# Interface substitutions in a minibinder against a bacterial YdhG-like protein

The target is a bacterial YdhG-like domain-containing protein.

Target sequence: MIKKENVNSIDTYIGQFPAEIQEILQEIRQVIKEAAPEAEEKISYQMPTFYQGGNLVHFAAYKNHIGFYPAPSGIEKFKQELSKYKGAKGSVQFPLNQPIPFDLIQKIVAFRVAENQILSENKQKKRKTEAGIKNKNVNDDPELGKQDDR

Starting minibinder sequence: SLEEKLARIEKVLDDFDKDIQDFIKEHGMPKEKDAPFLEELLKKHIRAQGFSEKAVAESAELLRKALAGDPPDIPVNLDLALDEIYDALFDN

The predicted pose of the binder on its target:
């Protein structure tokens, strides 16, 4: 297995592989760009990473597969479509001796974009509520305090 | 103030994220055996920003759990742990 160099860009990461693998990695990168056009490219954990409201996905090439890391929520949402692949709670392996499921990758990334946007908005709302708690105590509605699983 | 607290939390997490990235450049992806070392770095950052020992202990436990997971999950476990640590520091 070839020793990885220290990398600081997705271009540099991809450039260290044979041409056939570079083509696969560039296509994965392009599919993610199309599903997440506002995401920032970066390197995290020495892997290609897309960031939008938090880390969206990571991916990496290994000897016999692509590792794809859409977080546990991405794995769970698409568990039926991913069931034929080897994986873990937050990651999945796409074997290099089979076609890479680019359409599935696109769907997973789009889901993660929407999820991160909702999570980011919820965090902003929580921080505003904490800052304004004293101003809202007089107008508290008991129904607003209920936690009801409907 | 809220702004000062958020800046302190962000400082902790930025400094610790750099430690993780540096660790991976030098040693590869951390595993469960590396948790005591990385926990001590995290604790030092949290204490340096004036958070309580309760916040220190809660944050270290979150990191320990992330590193105790299956090796293929560690990158995403770390992503989630940093978010959880943010919330723990905010709540303390």
């Amino acid at each position: 297995m070839i020793k990885k160099e220290n990398v600081n860009s997705i271009d540099t990461y991809i450039g260290q592989f044979p041409a056939e693998i570079q083509e696969i990695l560039q296509e994965i990168r392009q599919v993610i760009k199309e599903a997440a056009p506002e995401a920032e490219e970066k390197i995290s954990y020495q892997m290609p990473t897309f960031y939008q409201g938090g880390n969206l996905v990571h991916f990496a090439a290994y000897k016999n597969h692509i590792g794809f890391y859409p977080a546990p929520s991405g794995i769970e949402k698409f568990k039926q479509e991913l069931s034929k692949y080897k994986g873990a709670k937050g990651s999945v392996q796409f074997p290099l001796n089979q076609p890479i499921p680019f359409d599935l990758i696109q769907k997973i990334v789009a889901f993660r974009v929407a999820e991160n946007q909702i999570l980011s908005e919820n965090k902003q709302k929580k921080r505003k509520t904490e800052a304004g708690i004293k101003n809202k105590n007089v107008n508290d509605d008991p129904e607003l305090g209920k936690q009801d699983d409907r | 103030s809220l702004e000062e607290k958020l800046a302190r939390i962000e400082k902790v997490l930025d400094d610790f994220d750099k430690d993780i990235q540096d660790f991976i450049k030098e040693h590869g992806m951390p595993k469960e055996k590396d948790a005591p070392f990385l926990e001590e770095l995290l604790k030092k950052h949290i204490r340096a920003q004036g958070f309580s020992e309760k916040a220190v202990a809660e944050s270290a436990e979150l990191l320990r759990k992330a590193l105790a997971g299956d090796p293929p999950d560690i990158p995403v476990n770390l992503d989630l742990a940093l978010d959880e640590i943010y919330d723990a520091l905010f709540d303390n």

Every structure and outcome below reflects a computational prediction of the interface, not a laboratory measurement.

## 1. P75M

I'd call P75M a heavy loser for predicted binding. In the starting design, which is the first incumbent, Pro75 of binder helix 4 rests against target Tyr45, Met47 and Tyr69. With methionine there, the binder cannot be placed reliably. Both side chains are nonpolar, so the patch probably favors proline's compact, rigid ring over a long, flexible chain.

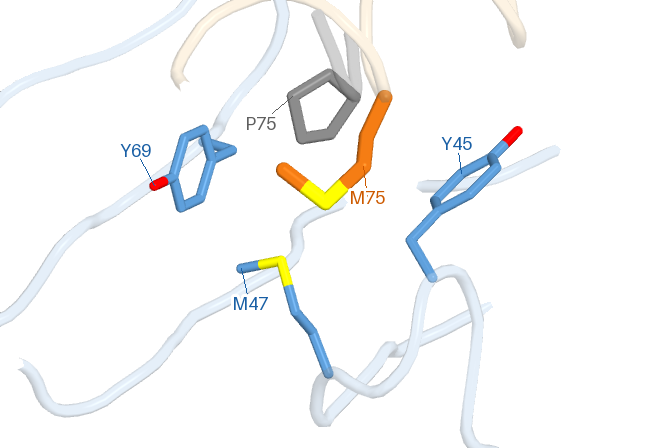
P75M beside target Tyr45, Met47 and Tyr69, with the old side chain in gray, the new one in orange and target residues in blue. In every panel, a dashed line is a polar contact in that particular model; the text goes by what most predictions agree on, which may be fewer bonds.

## 2. I20K

Seemingly, the I20K mutant's predicted affinity is far lower than the incumbent's. Ile20, in binder helix 1, lies against target Tyr45, and the mutant has no dependable binding mode. Lysine likely disrupts this nonpolar contact by introducing a charge that is costly to remove from water.

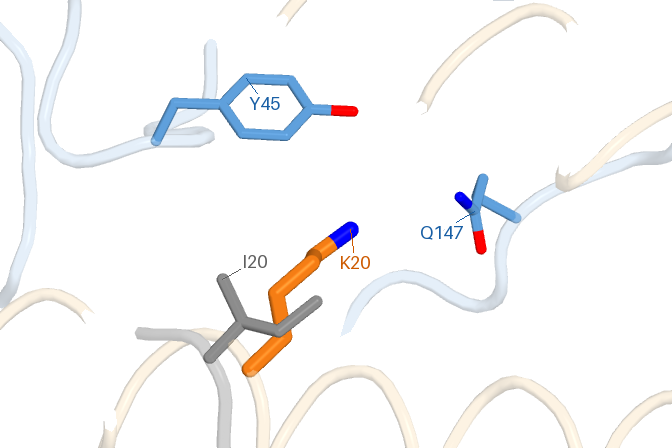
I20K with target Tyr45 and Gln147.

## 3. D83V

Following D83V, the binder is predicted to bind much more weakly. Asp83, in binder helix 4, forms a salt bridge with target Lys123. Valine cannot pair with that positive charge, which may explain the loss, although the mutant complex is too uncertain to show what happens locally.

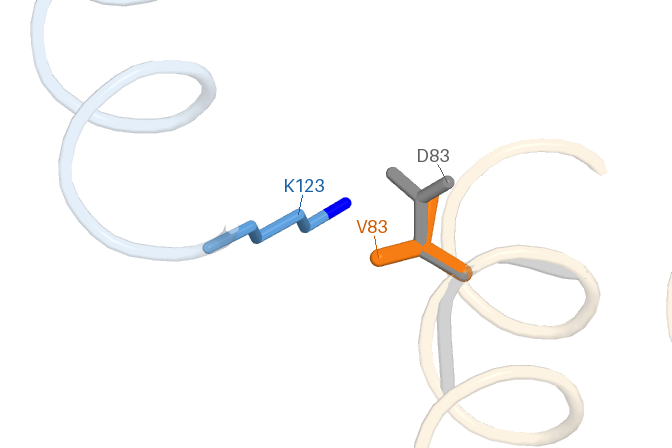
D83V laid onto the earlier design's pose, beside target Lys123.

## 4. D83Y/F90Y

I'd call D83Y/F90Y a loser by a wide margin in modelled binding. In the incumbent, binder Asp83 pairs with target Lys123, while Phe90, near the end of the same binder helix, leans on target Arg127 and Glu130. The mutant loses the acid, gains a hydroxyl on the ring at position 90 and yields no trustworthy complex. Replacing Asp83 has already proved costly alone, so F90Y cannot be judged here.

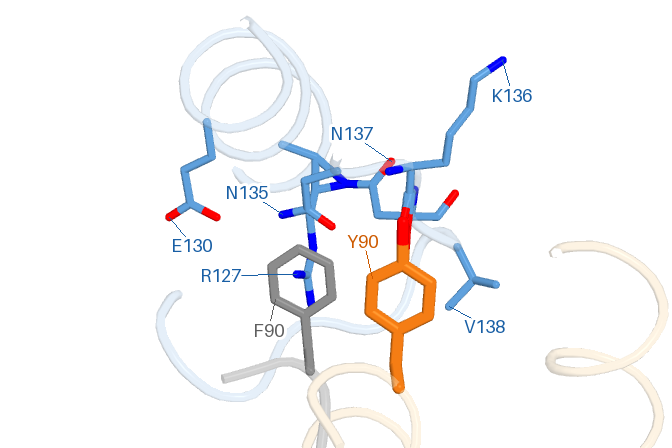
F90Y with nearby target residues, including Arg127, Glu130 and Asn135.

## 5. D79Q/Y86Q

The computed affinity of D79Q/Y86Q appears to be far below the incumbent's. On binder helix 4, Asp79 hydrogen-bonds to target Tyr45, Asn55 and His58, and Tyr86 both lies against and hydrogen-bonds to target Arg127. The glutamines remain polar, but one removes a charge and the other an aromatic ring. No convincing arrangement emerges, and either substitution could be responsible.

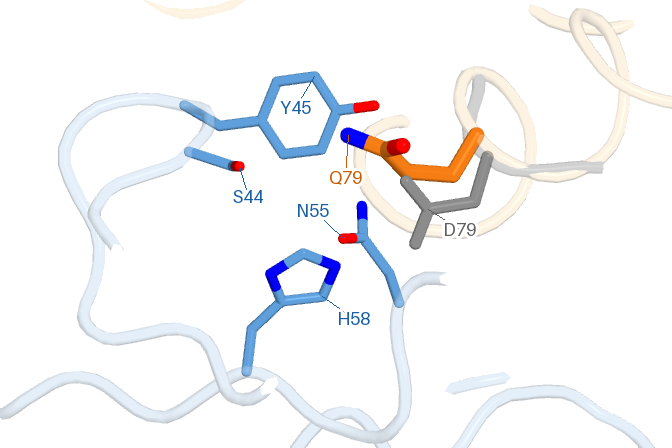
D79Q laid onto the earlier design's pose, with target Ser44, Tyr45, Asn55 and His58.

## 6. D79V

Following D79V, the binder is expected to hold the target much more weakly. Valine's side chain can make none of the hydrogen bonds that binder Asp79 forms with target Tyr45, Asn55 and His58, and the mutant's placement is uncertain. This single substitution shows that position 79 matters by itself, probably because a short carboxylate fits that polar cluster.

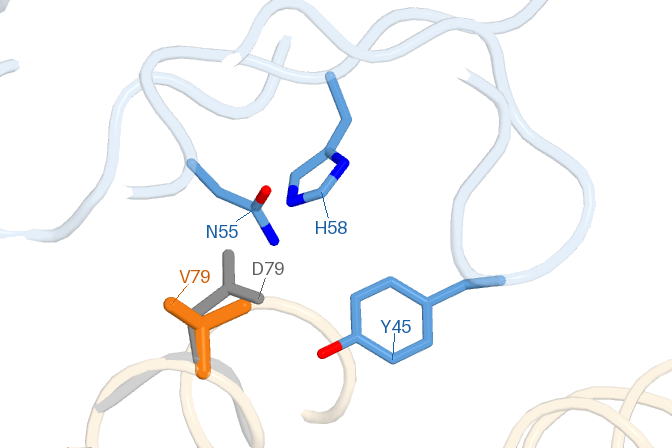
D79V laid onto the earlier design's pose, with target Tyr45, Asn55 and His58.

## 7. D73Y/D83L

I'd call D73Y/D83L a severe loser for predicted binding. Asp73, in binder helix 4, sits against target Ala88 and Lys89 and hydrogen-bonds to the backbone of Lys89 and Gly90 in that loop. A bulky tyrosine may fit poorly there, while leucine at binder position 83 gives up the salt bridge to target Lys123. The mutant has no reliable pose, and the two effects cannot be separated. The starting design remains the incumbent.

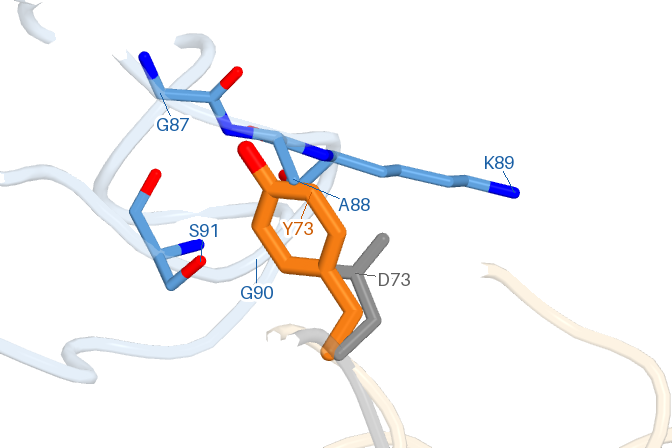
D73Y laid onto the earlier design's pose, beside target residues Gly87 to Ser91.

## 8. P72E

Seemingly, the P72E mutant's predicted affinity is higher than the incumbent's. Binder Pro72, early in helix 4, only grazes target Tyr69, Ala88 and Ser91. Glutamate hydrogen-bonds to target Gln93 and, through its backbone, to target Ser91. Proline lacks an amide hydrogen and constrains the chain, so its removal may matter as much as the new side chain.

Elsewhere, binder Gln21 shifts its hydrogen bonding from target Tyr45 to Gln46, binder Asp79 settles against target His58, and binder Val76 leaves target Pro72. P72E is carried forward.

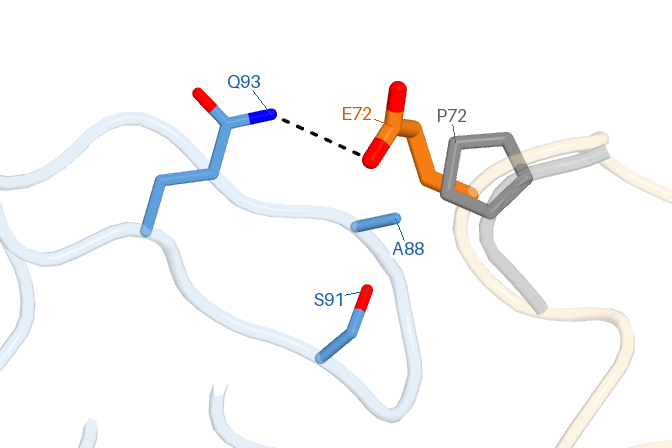
P72E with target Ala88, Ser91 and Gln93.

## 9. P75N/D79Y

Following P75N/D79Y, modelled binding is much weaker. The binder docks differently: its Asn75 hydrogen-bonds to target Tyr62 in place of proline's packing with target Tyr45, Met47 and Tyr69. Binder Tyr79 lies against target Tyr45, His58 and Tyr69 but makes none of aspartate's hydrogen bonds. The new contacts apparently fail to compensate for the old ones, though each substitution's share is unknown.

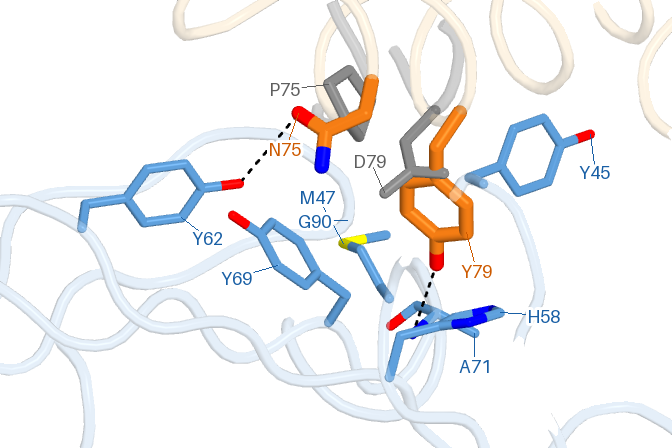
P75N/D79Y, with the old binder laid onto the new pose, among target residues including Tyr45, His58, Tyr62 and Tyr69.

## 10. E72R/Y86D

I'd call E72R/Y86D a winner for predicted binding. Binder Arg72 loses glutamate's bond to target Gln93 but keeps the backbone bond to Ser91, rests on Ala88 and hydrogen-bonds to the backbone of Gly87 in the same target loop. Where binder Tyr86 leaned on target Arg127, Asp86 forms salt bridges with target Lys123 and Arg127. Binder Asp87 also gains a bridge to Lys123, while binder Gln21 loses its bonds to target Gln46.

An acid plausibly suits this basic face of the target helix, but neither substitution is tested alone, so the credit belongs to the pair. Both enter the incumbent.

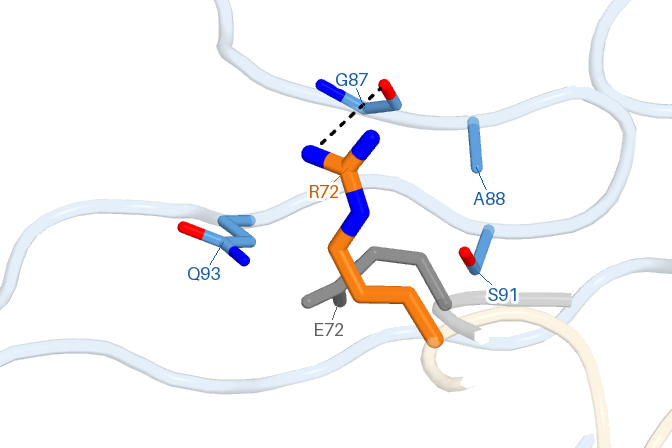
E72R with target Gly87, Ala88, Ser91 and Gln93.

## 11. P75F

The P75F mutant's computed affinity seems lower than the incumbent's. Binder Phe75 meets the same target residues as proline: Tyr45, Met47 and Tyr69. However, binder Met29 loses contact with target Tyr45, and binder Asp73 loses its hydrogen bonds to target Ser91. The larger ring may displace its neighbors, which agrees with the preference for a compact residue suggested by P75M.

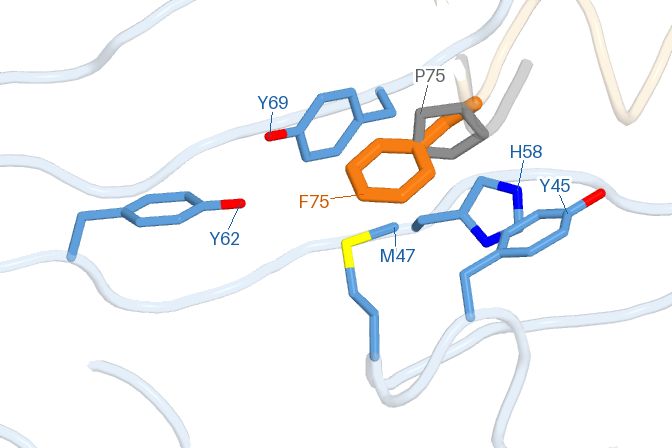
P75F with target Tyr45, Met47, His58, Tyr62 and Tyr69.

## 12. E26P

Following E26P, the binder is predicted to bind about as strongly as before. Glu26, in binder helix 1, only brushes target Lys4, and proline makes no lasting contact. Binder Gln21 regains hydrogen bonds to target Gln46 without evident benefit. Proline often disrupts helices but seems tolerated at this peripheral site. The substitution is not retained.

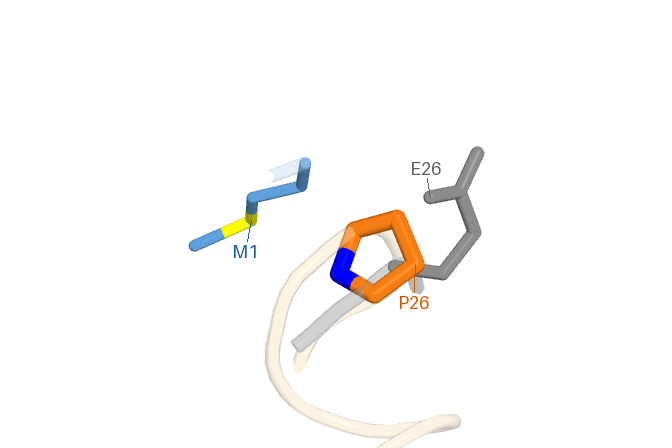
E26P with target Met1.

## 13. P36E

I'd call P36E neutral for modelled binding. Position 36, in binder helix 2, has no persistent contact with the target as either proline or glutamate. The added charge presumably lies too far from the interface to matter, and the incumbent stands.

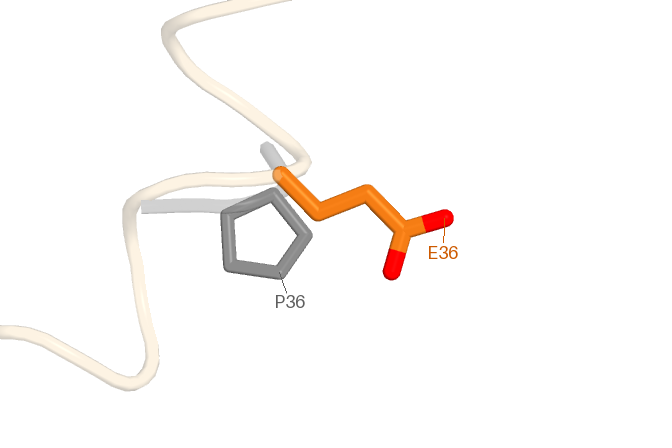
P36E, with no target residue close enough to be drawn.

## 14. D87A

Seemingly, the D87A mutant's predicted affinity is about the same as the incumbent's. Binder Asp87, in helix 4, forms salt bridges with target Lys123 and Arg127, whereas alanine scarcely reaches Arg127. Binder Asp86 engages both partners already, which may make its neighbor redundant. A salt bridge in a model therefore need not contribute much. The incumbent keeps Asp87.

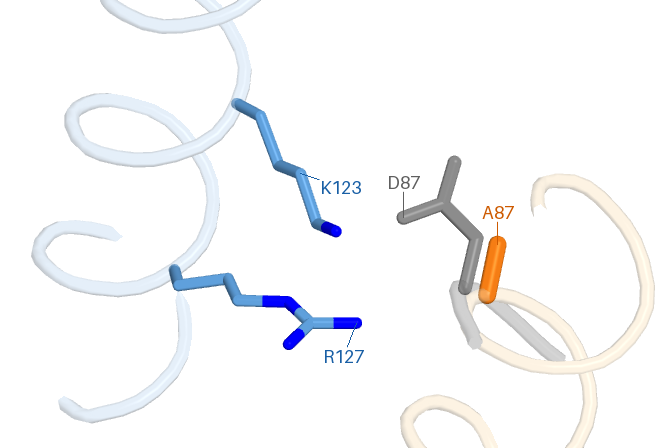
D87A with target Lys123 and Arg127.

## 15. D79Q

Following D79Q alone, the binder is expected to bind far more weakly. Binder Gln79 touches target Tyr45, Asn55 and His58 but hydrogen-bonds only to Asn55, whereas aspartate bonds to each. Binder Met29 and Pro75 also lose contact with target Tyr45, although binder Gln21 gains it. Together with D79V, this suggests that the site needs aspartate's short reach, its charge or both, and that polarity alone is insufficient.

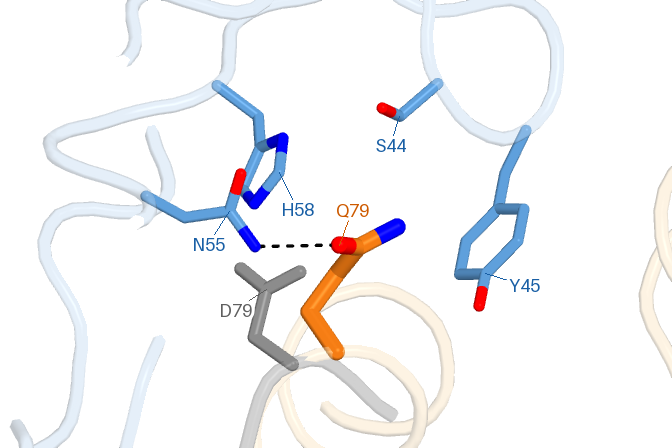
D79Q with target Ser44, Tyr45, Asn55 and His58.

## 16. V76L

I'd call V76L a heavy loser for computed binding. Val76, in binder helix 4, nestles against target Tyr69, Ala71 and Gly90, while leucine meets target Pro72, Lys89 and Gly90. Binder Arg72 loses its backbone bond to target Ser91, and binder Asp73 comes away from target Ala88. The longer side chain probably overfills a shallow site and disturbs the helix's fit against the adjacent target loop.

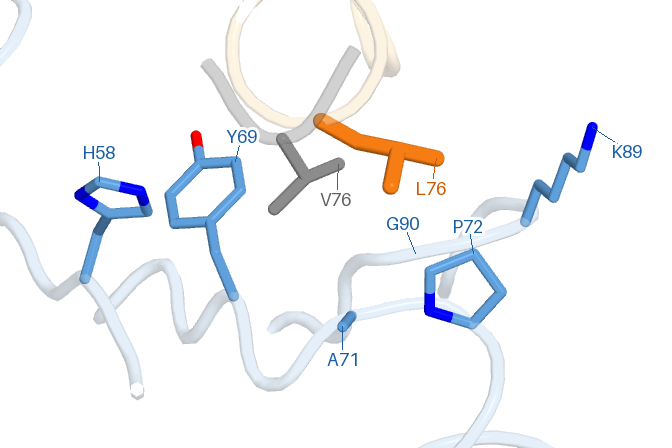
V76L among target residues including Tyr69, Ala71, Pro72, Lys89 and Gly90.

## 17. I24V

The I24V mutant's predicted affinity appears higher than the incumbent's. Val24, in binder helix 1, keeps isoleucine's contacts with target Tyr45 and Gln46. Binder Gln21 gains packing against target Ser44 and Tyr45, while binder Asp79 no longer packs against Tyr45 but still hydrogen-bonds to it. The smaller side chain may let helix 1 sit more snugly, though the contacts do not establish this. I24V is carried forward.

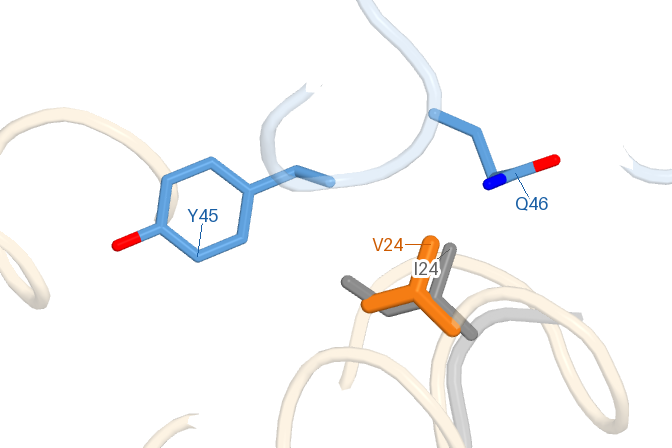
I24V with target Tyr45 and Gln46.

## The final design and the target's preferences

The best design overall carries I24V/P72R/Y86D relative to the start and is predicted to bind far better, with a confidently modelled interface.

Final sequence: SLEEKLARIEKVLDDFDKDIQDFVKEHGMPKEKDAPFLEELLKKHIRAQGFSEKAVAESAELLRKALAGDPRDIPVNLDLALDEIDDALFDN

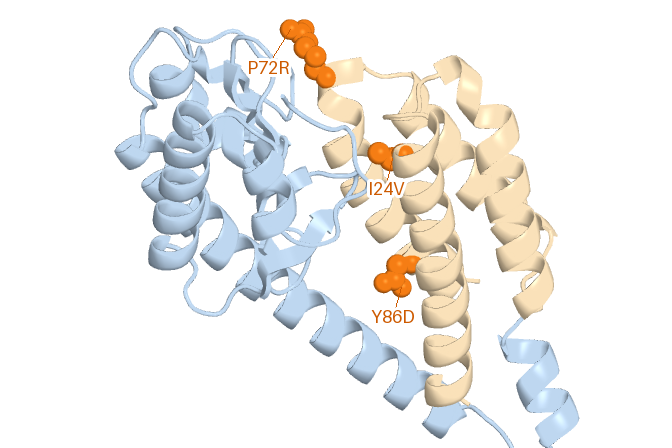
The whole final complex, with the target in pale blue, the binder in pale orange and the side chains that differ from the start as orange spheres.

The predictions favor close nonpolar packing around target Tyr45 and Tyr69. Binder helix 1 contributes Ile20 and Val24, and helix 4 contributes Pro75 and Val76. Beside this patch, binder position 79 favors aspartate, hydrogen-bonded to target Tyr45, Asn55 and His58.

Along the target loop from Gly87 to Ser91, designs fare better with glutamate or arginine than with proline at binder position 72. Both make a backbone bond to target Ser91, which may matter more than their charge. Binder Asp73 also bonds to this loop, but is never varied alone.

Opposite target Lys123 and Arg127, the predictions favor acids. Binder Asp83 matters in the starting design, although its salt bridge is not among the final contacts. Binder Asp86 arrives as part of a favorable pair, and with it present Asp87 appears dispensable.

The changes that the predictions disfavor in the binder are lysine at position 20, larger side chains at 75 or 76, and replacement of Asp79 or, in the starting background, Asp83. Even conservative substitutions such as V76L and D79Q carry a large predicted cost at the center of this interface.